# Mutations in a minibinder against a DUF3144 domain protein

The target was the DUF3144 domain-containing protein from *Kistimonas scapharcae*.

Target sequence: MKPLTDEEFFAIVNHLLAITYRYADTSEIALSTLGKAILTAAAHFNAHMVASNDEPSCTEQDEAIASLTEQYHQVLRARLDFYESHPPGEQRQP

Starting binder sequence: SAEEELIEKAVDAVLEWMKRNNIDSSRLKGFIRREIRKGVKEIDASEVEEIAVYFGKYGPAVVELTTRSGKVVEVLLPAIGMKALN

Predicted starting complex, target first:
Amino acid sequence: MKPLTDEEFFAIVNHLLAITYRYADTSEIALSTLGKAILTAAAHFNAHMVASNDEPSCTEQDEAIASLTEQYHQVLRARLDFYESHPPGEQRQP
Amino acid sequence: SAEEELIEKAVDAVLEWMKRNNIDSSRLKGFIRREIRKGVKEIDASEVEEIAVYFGKYGPAVVELTTRSGKVVEVLLPAIGMKALN
Repeated sequence: MKPLTDEEFFAIVNHLLAITYRYADTSEIALSTLGKAILTAAAHFNAHMVASNDEPSCTEQDEAIASLTEQYHQVLRARLDFYESHPPGEQRQP
Repeated sequence: SAEEELIEKAVDAVLEWMKRNNIDSSRLKGFIRREIRKGVKEIDASEVEEIAVYFGKYGPAVVELTTRSGKVVEVLLPAIGMKALN
């Protein structure tokens, strides 16, 4: 298993976001619904990752939940700060 | 090559656009180039006459490559402004 470069990490995040937004645009599904779906998928994936540890204790599970929750909180806060400074604009206009 | 010239022009356009909008581009240049390269492979680079960068419907950023025949390829960069994990 190789570590990701910043470039590779950003590309993965960008890809997931682009898929989500293209889906929203073409299907007319509400962004809040897609947000719930993405959050749910992330929880499923991370739970699988934690469960793949050999016999995780209740304490280890609680620590993983706290860590992942804090990571999410920090990322969400940072991105909300970004949009506060750069409100989503109009669609492209010539 | 025409492809590499187009890629670098588009990267510069994105970086200039980010500067104008006070968006930090630290650690993002490689990512931006990688994504632009994907879009450039979908178009005839020698035919591209316009590069536009703007806020997309869902946030930053869209890079639009337009040929003289009117074909358009869009590169979606919704992660622009993201900070590294660590």

All structures and binding effects described here were computed, not measured.

## p.Leu28Lys + p.Gly81Ala

Leu28, in the binder's second helix, packed against target Phe10, while Gly81, in a loop, grazed target Arg79 and Phe82. Together the mutations were predicted to impair binding severely, and the starting sequence remained the working design. The variant could not be placed confidently on the target. A charge beside Phe10 or crowding at position 81 might have been responsible.

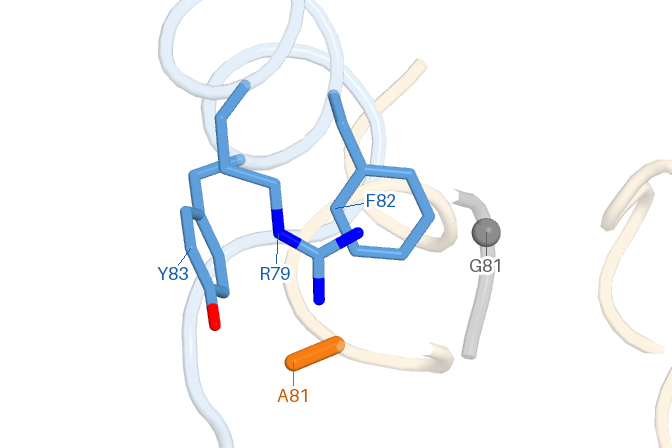
Binder p.Gly81Ala, overlaid on the earlier pose near target Arg79, Phe82 and Tyr83, with the old side chain gray, the new one orange and target residues blue. Only one of the repeated predictions is pictured each time, with dashes for its possible hydrogen bonds; the text follows the consensus of the predictions, so the two can differ.

## p.Phe31Arg

Phe31, also in the binder's second helix, lay against target Phe10, Ala11 and Asn14. Arginine was expected to hurt badly and was discarded. No reliable complex emerged, probably because a flexible, charged side chain was a poor substitute for a ring covering a largely nonpolar patch.

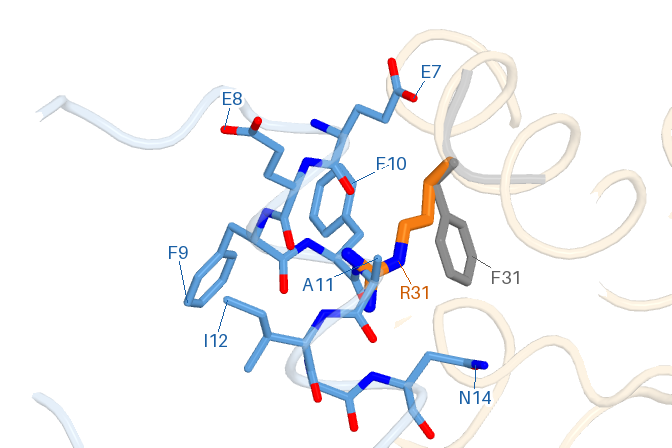
Binder p.Phe31Arg, overlaid on the earlier pose beside target Phe10, Ala11 and Asn14.

## p.Ala79Asp

The binder's loop residue Ala79 packed against target Asn14 and shared a backbone hydrogen bond with it. Aspartate was predicted to impair binding greatly and was rejected. The binding mode became uncertain, suggesting that this site could not accommodate a larger group whose charge needed water or a partner.

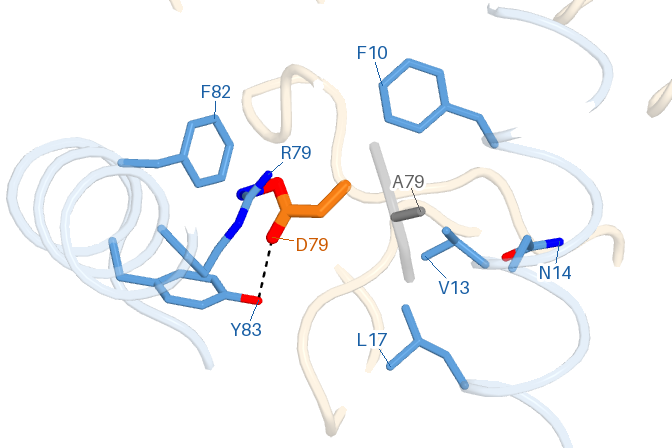
Binder p.Ala79Asp among target Phe10, Val13, Asn14, Leu17 and Arg79.

## p.Glu35Ser + p.Gly59Pro

Glu35, in the binder's second helix, only brushed target Ala11 and Asn14, and loop residue Gly59 lay just within reach of target Tyr83. The pair was expected to hurt considerably, so neither mutation was kept. The model gave no dependable pose. Proline may have distorted the loop by restricting its backbone, but that effect could not be separated from the loss of glutamate.

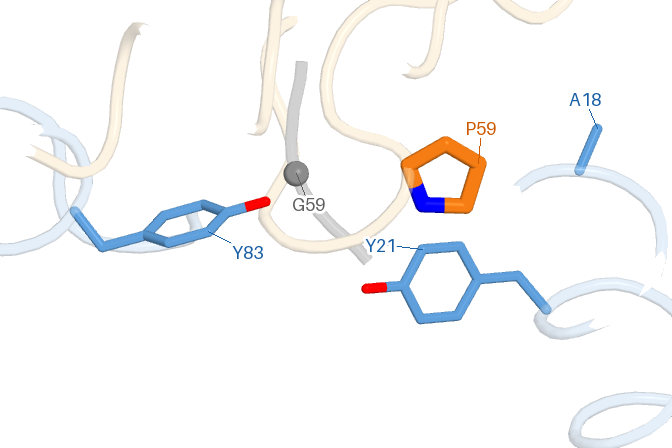
Binder p.Gly59Pro, overlaid on the earlier pose near target Ala18, Tyr21 and Tyr83.

## p.Glu35Lys

This variant reversed the charge of binder Glu35, at the fringe of target Ala11 and Asn14. Predicted binding was heavily impaired, and glutamate stayed. No convincing placement was found, a result that the original faint contacts did not explain.

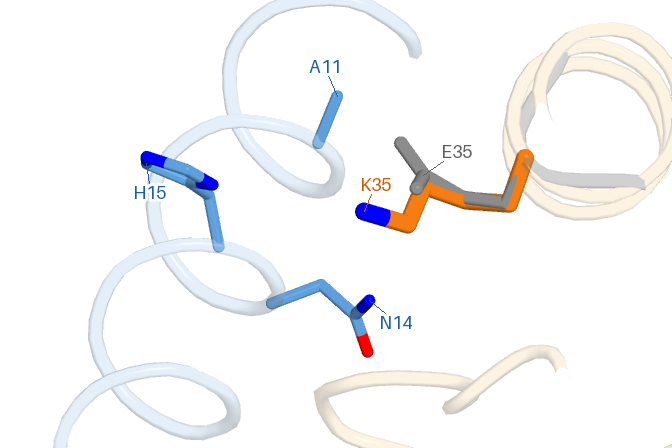
Binder p.Glu35Lys, overlaid on the earlier pose near target Ala11, Asn14 and His15.

## p.Leu85His

Leu85, near the binder's C terminus, rested on target Phe9. Histidine left predicted binding about the same and was not adopted. It also rested on Phe9, so this contact apparently accepted a polar ring as readily as an aliphatic side chain.

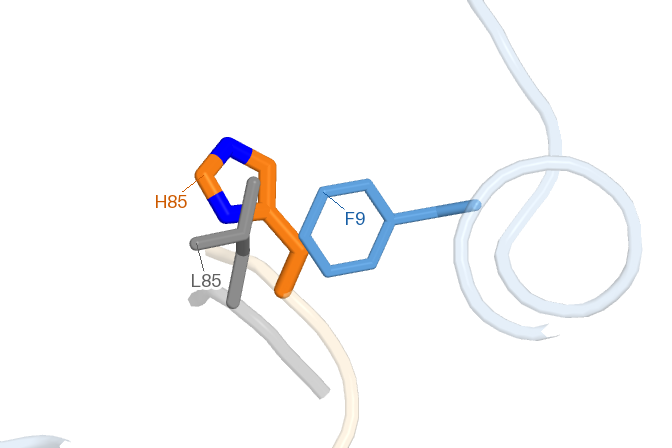
Binder p.Leu85His beside target Phe9.

## p.Leu76Ser

In the binder's third strand, Leu76 made a backbone hydrogen bond with target Asn14 and packed against Ala18 and Arg22. Serine was expected neither to help nor to hurt, and leucine was retained. The packing disappeared but the hydrogen bond survived, and binder Tyr58 gained a backbone hydrogen bond with target Tyr83. The leucine side chain therefore seemed dispensable.

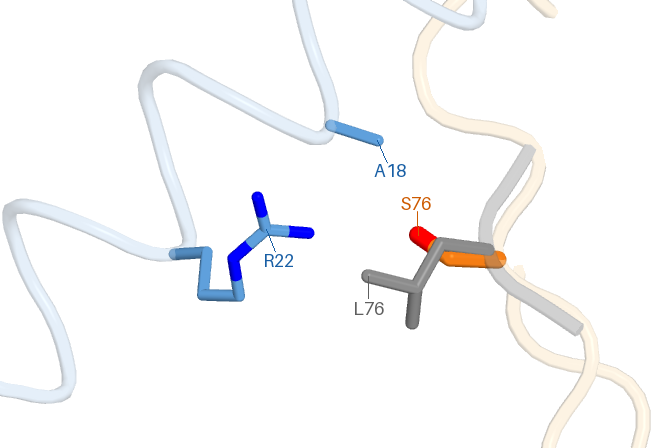
Binder p.Leu76Ser near target Ala18 and Arg22.

## p.Pro78His

Pro78, in a binder loop, packed against target Asn14, Leu17, Ala18 and Tyr21 and had a backbone hydrogen bond with Arg79. Histidine was predicted to improve binding and entered the working design.

It preserved those contacts and added a backbone hydrogen bond with Asn14. Binder Lys57 and Tyr58 gained backbone hydrogen bonds with target Gly89 and Tyr83, respectively, while binder Leu76 lost its side-chain packing. Unlike proline, histidine had an amide hydrogen to donate, and its flat ring probably also suited the surface between Leu17 and Tyr21.

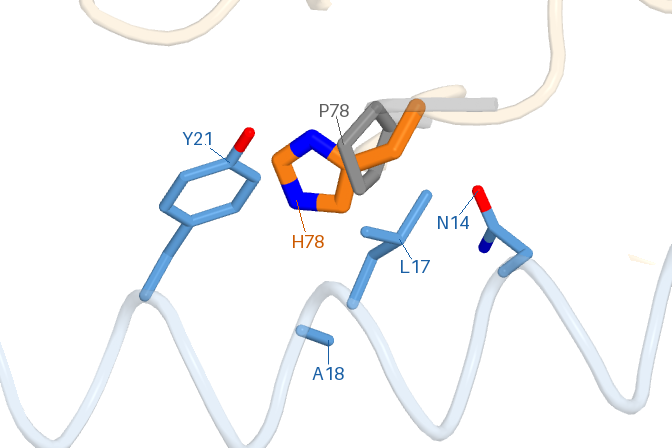
Binder p.Pro78His among target Asn14, Leu17, Ala18 and Tyr21.

## p.Asn21Tyr

Asn21, in the binder's first helix, formed a backbone hydrogen bond with target His86. Tyrosine made little difference to predicted binding and was set aside. It kept that bond and added a hydrogen bond to target Gln93, perhaps too exposed on the terminal loop to contribute much.

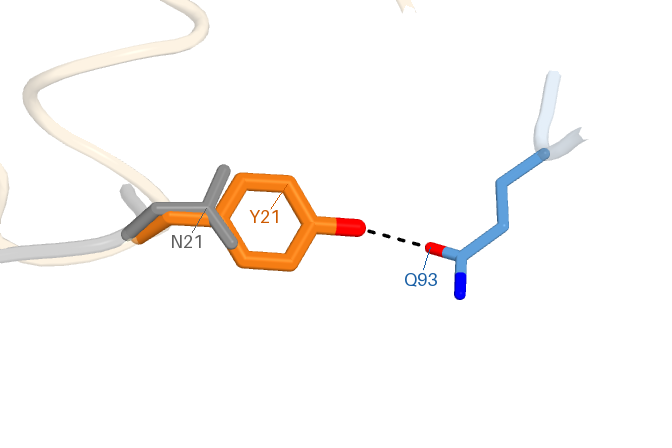
Binder p.Asn21Tyr beside target Gln93.

## p.Val53Gly + p.Gly81Ala

Val53, in the binder's first strand, had no consistent target contact, and binder Gly81 skimmed target Arg79 and Phe82. This combination was expected to hurt severely and was dropped. The complex could not be modelled with confidence. Glycine might have destabilized the strand, or alanine might have crowded the interface. Both variants containing p.Gly81Ala fared poorly, but neither isolated it.

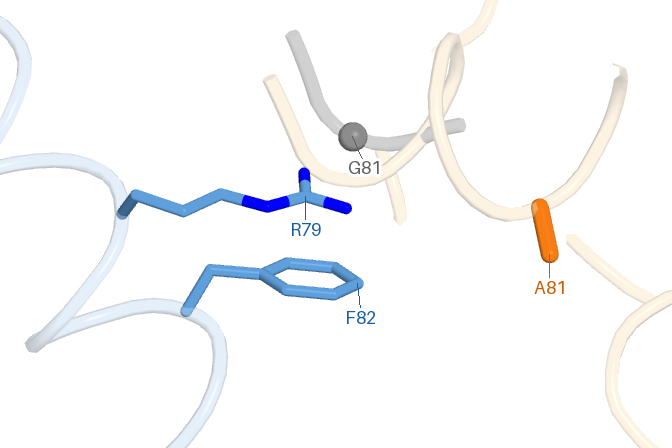
Binder p.Gly81Ala, overlaid on the earlier pose beside target Arg79 and Phe82.

## p.Phe31Ile + p.Glu64Arg

Binder Phe31 now touched target Glu7, Phe10, Ala11 and Asn14, whereas Glu64, in the second strand, had no steady partner on the target. The mutations were predicted to impair binding markedly, leaving the working design unchanged.

Ile31 reached only Phe10 and Ala11, Arg64 found no steady partner either, and binder Arg34 lost its packing on target Ala11. The smaller footprint at position 31 was a plausible cause, although the charge reversal could have contributed.

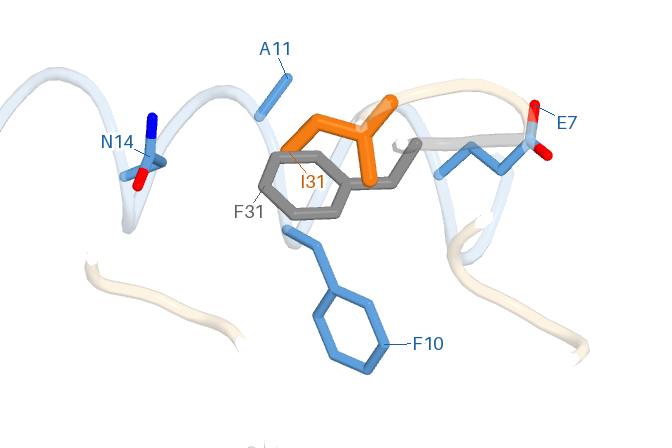
Binder p.Phe31Ile against target Glu7, Phe10, Ala11 and Asn14.

## p.His78Thr

Binder His78 covered target Asn14, Leu17, Ala18 and Tyr21, with backbone hydrogen bonds to Asn14 and Arg79. Threonine was expected to hurt and was not kept. It retained the backbone bonds and made a further hydrogen bond to Asn14, but the packing vanished, as did that of binder Arg34 on target Ala11. Hydrogen bonding apparently could not replace the coverage given by a ring.

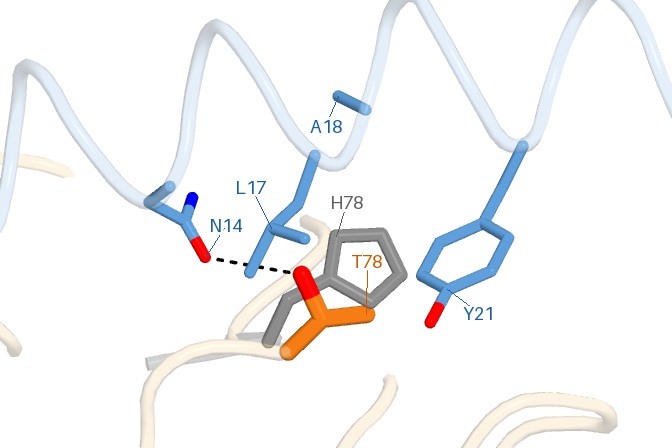
Binder p.His78Thr near target Asn14, Leu17, Ala18 and Tyr21.

## p.Asn21Gln + p.Arg34Ser

Binder Asn21 had its backbone hydrogen bond with target His86, and Arg34, in the second helix, leaned on target Ala11. Predicted binding was essentially unchanged, and neither mutation was carried forward. Gln21 preserved the backbone bond, while Ser34 traded Ala11 for packing and a hydrogen bond with target Glu7. One peripheral contact may simply have offset another.

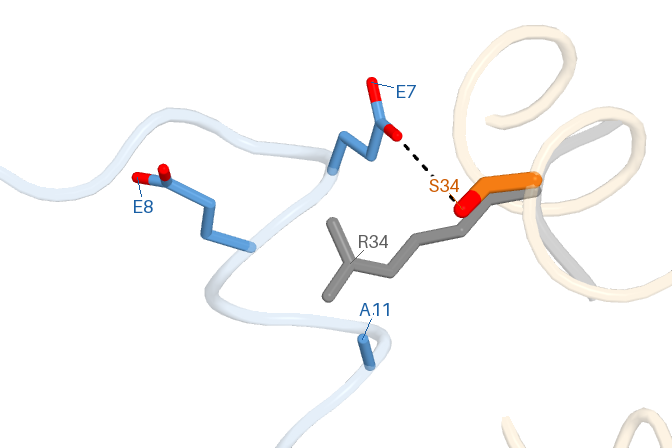
Binder p.Arg34Ser near target Glu7, Glu8 and Ala11.

## p.Glu64Thr

Binder Glu64 had formed a salt bridge with target Arg92 in the starting model but lacked a steady contact in the working design. Threonine had no appreciable predicted effect, so glutamate remained. Thr64 likewise did not engage the target, and binder Arg34 slipped off target Ala11. The negative charge seemed unnecessary in this setting.

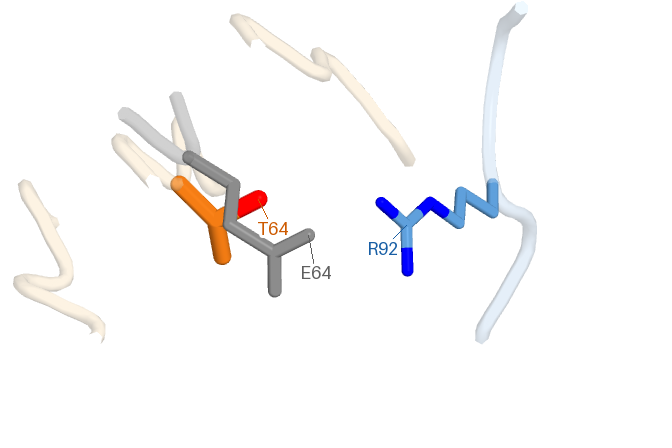
Binder p.Glu64Thr near target Arg92.

## p.His78Tyr

Here tyrosine replaced the binder histidine that lay across target Asn14, Leu17, Ala18 and Tyr21. The mutation was expected to help, and this variant became the working design.

Tyr78 kept the same packing partners and the backbone hydrogen bonds with target Asn14 and Arg79. Binder Arg27 gained packing on target Asp6, and binder Ala79 on target Phe10, while binder Met82 left target Phe9. The larger, less polar ring probably covered the hydrophobic surface more fully.

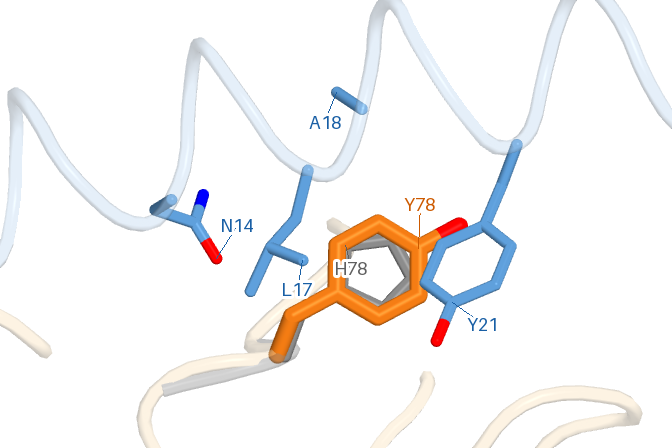
Binder p.His78Tyr among target Asn14, Leu17, Ala18 and Tyr21.

## p.Leu28Lys

Binder Leu28, still packed against target Phe10, was this time changed on its own. Lysine was predicted to impair binding sharply and was rejected. No trustworthy pose remained, plausibly because a positive charge was costly to bury here. This mutation alone might thus have accounted for the first variant's result.

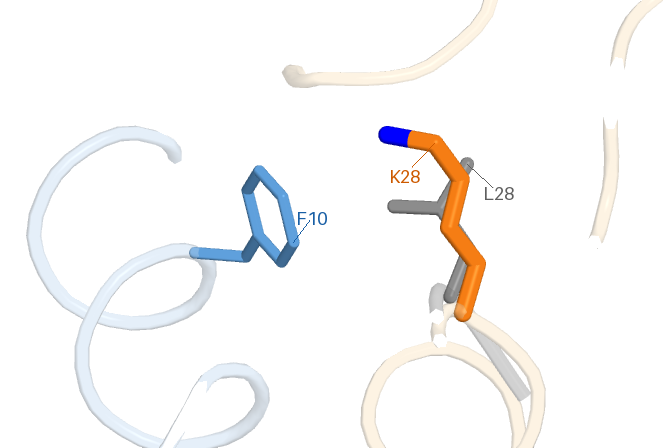
Binder p.Leu28Lys, overlaid on the earlier pose beside target Phe10.

## p.Leu28Gln + p.Met82Ala

Binder Leu28 touched target Phe10, and Met82, in the binder's final loop, touched target Phe10 and Val13. Together the mutations were predicted to improve binding greatly, and both joined the working design.

Gln28 and Ala82 each packed against Phe10. Binder Ala79 shifted its packing from Phe10 to target Asn14, and binder Lys83 reached target Ala78. Binder Tyr58 lost its contacts with target Leu31 and Tyr83. Removing methionine's bulk may have let the loop settle, while neutral glutamine could sit against Phe10 without burying a charge. Neither mutation was tested alone, so the gain belonged to the pair.

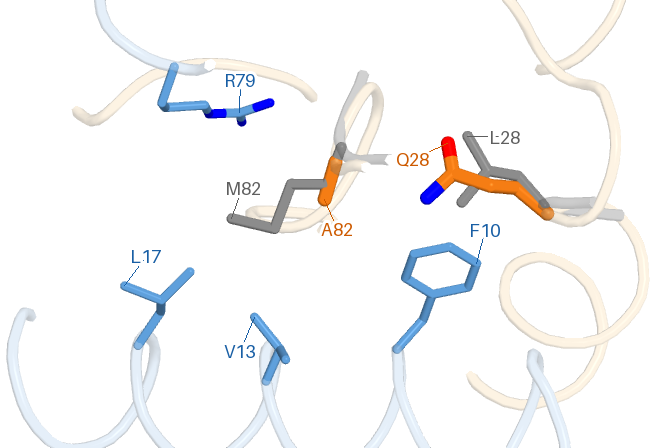
Binder p.Leu28Gln + p.Met82Ala near target Phe10, Val13, Leu17 and Arg79.

## p.Ala79Leu

Binder Ala79 now nestled against target Val13 and Asn14, with a backbone hydrogen bond to the latter. Leucine was expected to hurt substantially and was discarded.

It extended the packing to target Phe10 but lost the hydrogen bond. Binder Arg27 and Arg34 lost packing on target Asp6 and Ala11, binder Tyr54 moved from target Glu90 to Gln93, and binder Tyr58 regained target Leu31. The bulkier side chain probably pushed the loop out of position.

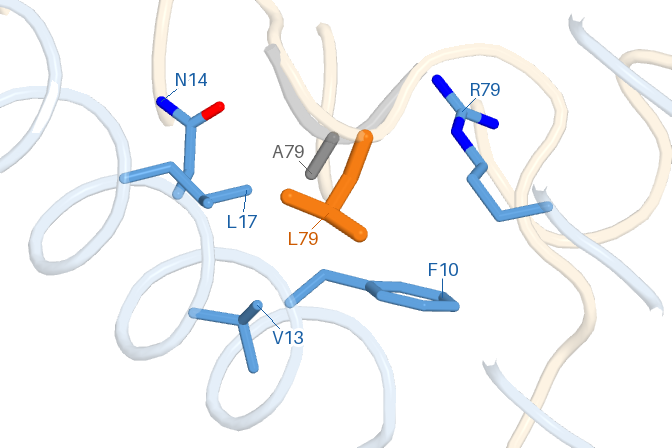
Binder p.Ala79Leu among target Phe10, Val13, Asn14, Leu17 and Arg79.

## p.Ala79Gly

Glycine removed the methyl group that binder Ala79 set against target Val13 and Asn14. This was predicted to impair binding, so alanine stayed.

Gly79 only grazed target Leu17 and Arg79, and the Asn14 hydrogen bond was gone. Binder Tyr54 and Phe55 lost contacts with target Glu90 and Gln91, while binder Ala52, Tyr58 and Ala84 gained contacts with target Pro94, Tyr83 and Phe10, respectively. Glycine likely left a gap and loosened the loop.

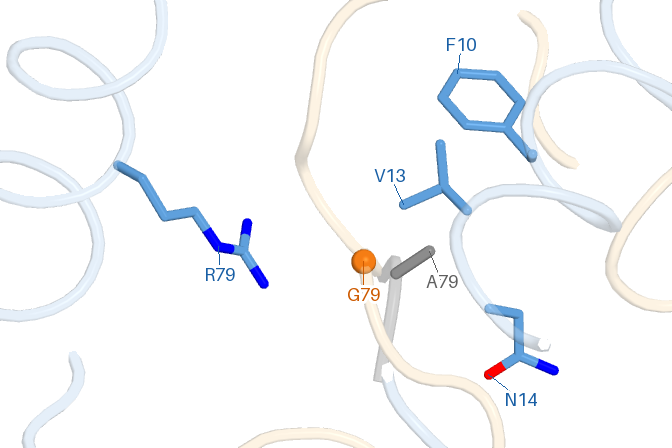
Binder p.Ala79Gly near target Phe10, Val13, Asn14 and Arg79.

## The resulting design

The best design carried p.Leu28Gln + p.Pro78Tyr + p.Met82Ala. It was predicted to bind far better than the starting sequence, with a confidently modelled interface.

Final binder sequence: SAEEELIEKAVDAVLEWMKRNNIDSSRQKGFIRREIRKGVKEIDASEVEEIAVYFGKYGPAVVELTTRSGKVVEVLLYAIGAKALN

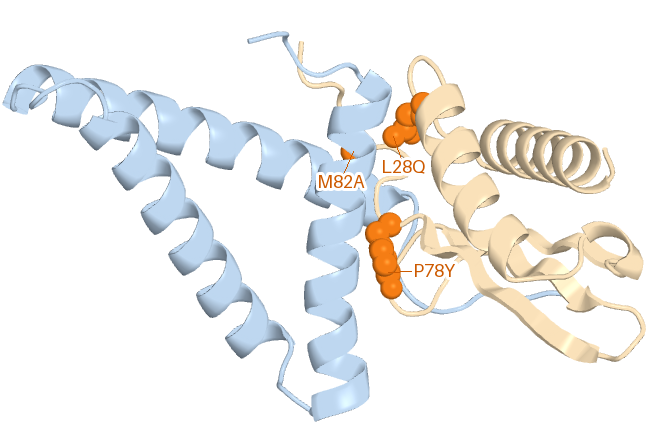
The final complex, with the target pale blue, the binder pale orange and side chains that differ from the start as orange spheres.

## What the predictions favored

The predictions favored close coverage of the target helix running from Phe10 to Tyr21. Binder position 78 did best with an aromatic ring, especially tyrosine, over target Asn14, Leu17, Ala18 and Tyr21. Position 79 called for alanine, since aspartate, leucine and glycine all fared worse. Binder residues 76 and 78 to 80 supplied backbone hydrogen bonds with target Asn14 or Arg79.

Around target Phe10, the favored binder kept Phe31 and combined neutral Gln28 with small Ala82. Farther out, binder Arg27, Arg34, Lys57 and Glu64 formed modelled salt bridges with target Asp6, Glu7, Asp25 and Arg92, respectively, although positions 34 and 64 tolerated replacement, as did 21, 76 and 85.

The predictions argued against lysine at binder positions 28 and 35, arginine at 31, a short side chain at 78, and extra bulk or charge at 79. Keeping Val53, Gly59 and Gly81 was the cautious choice, because each was changed only within a pair that impaired predicted binding.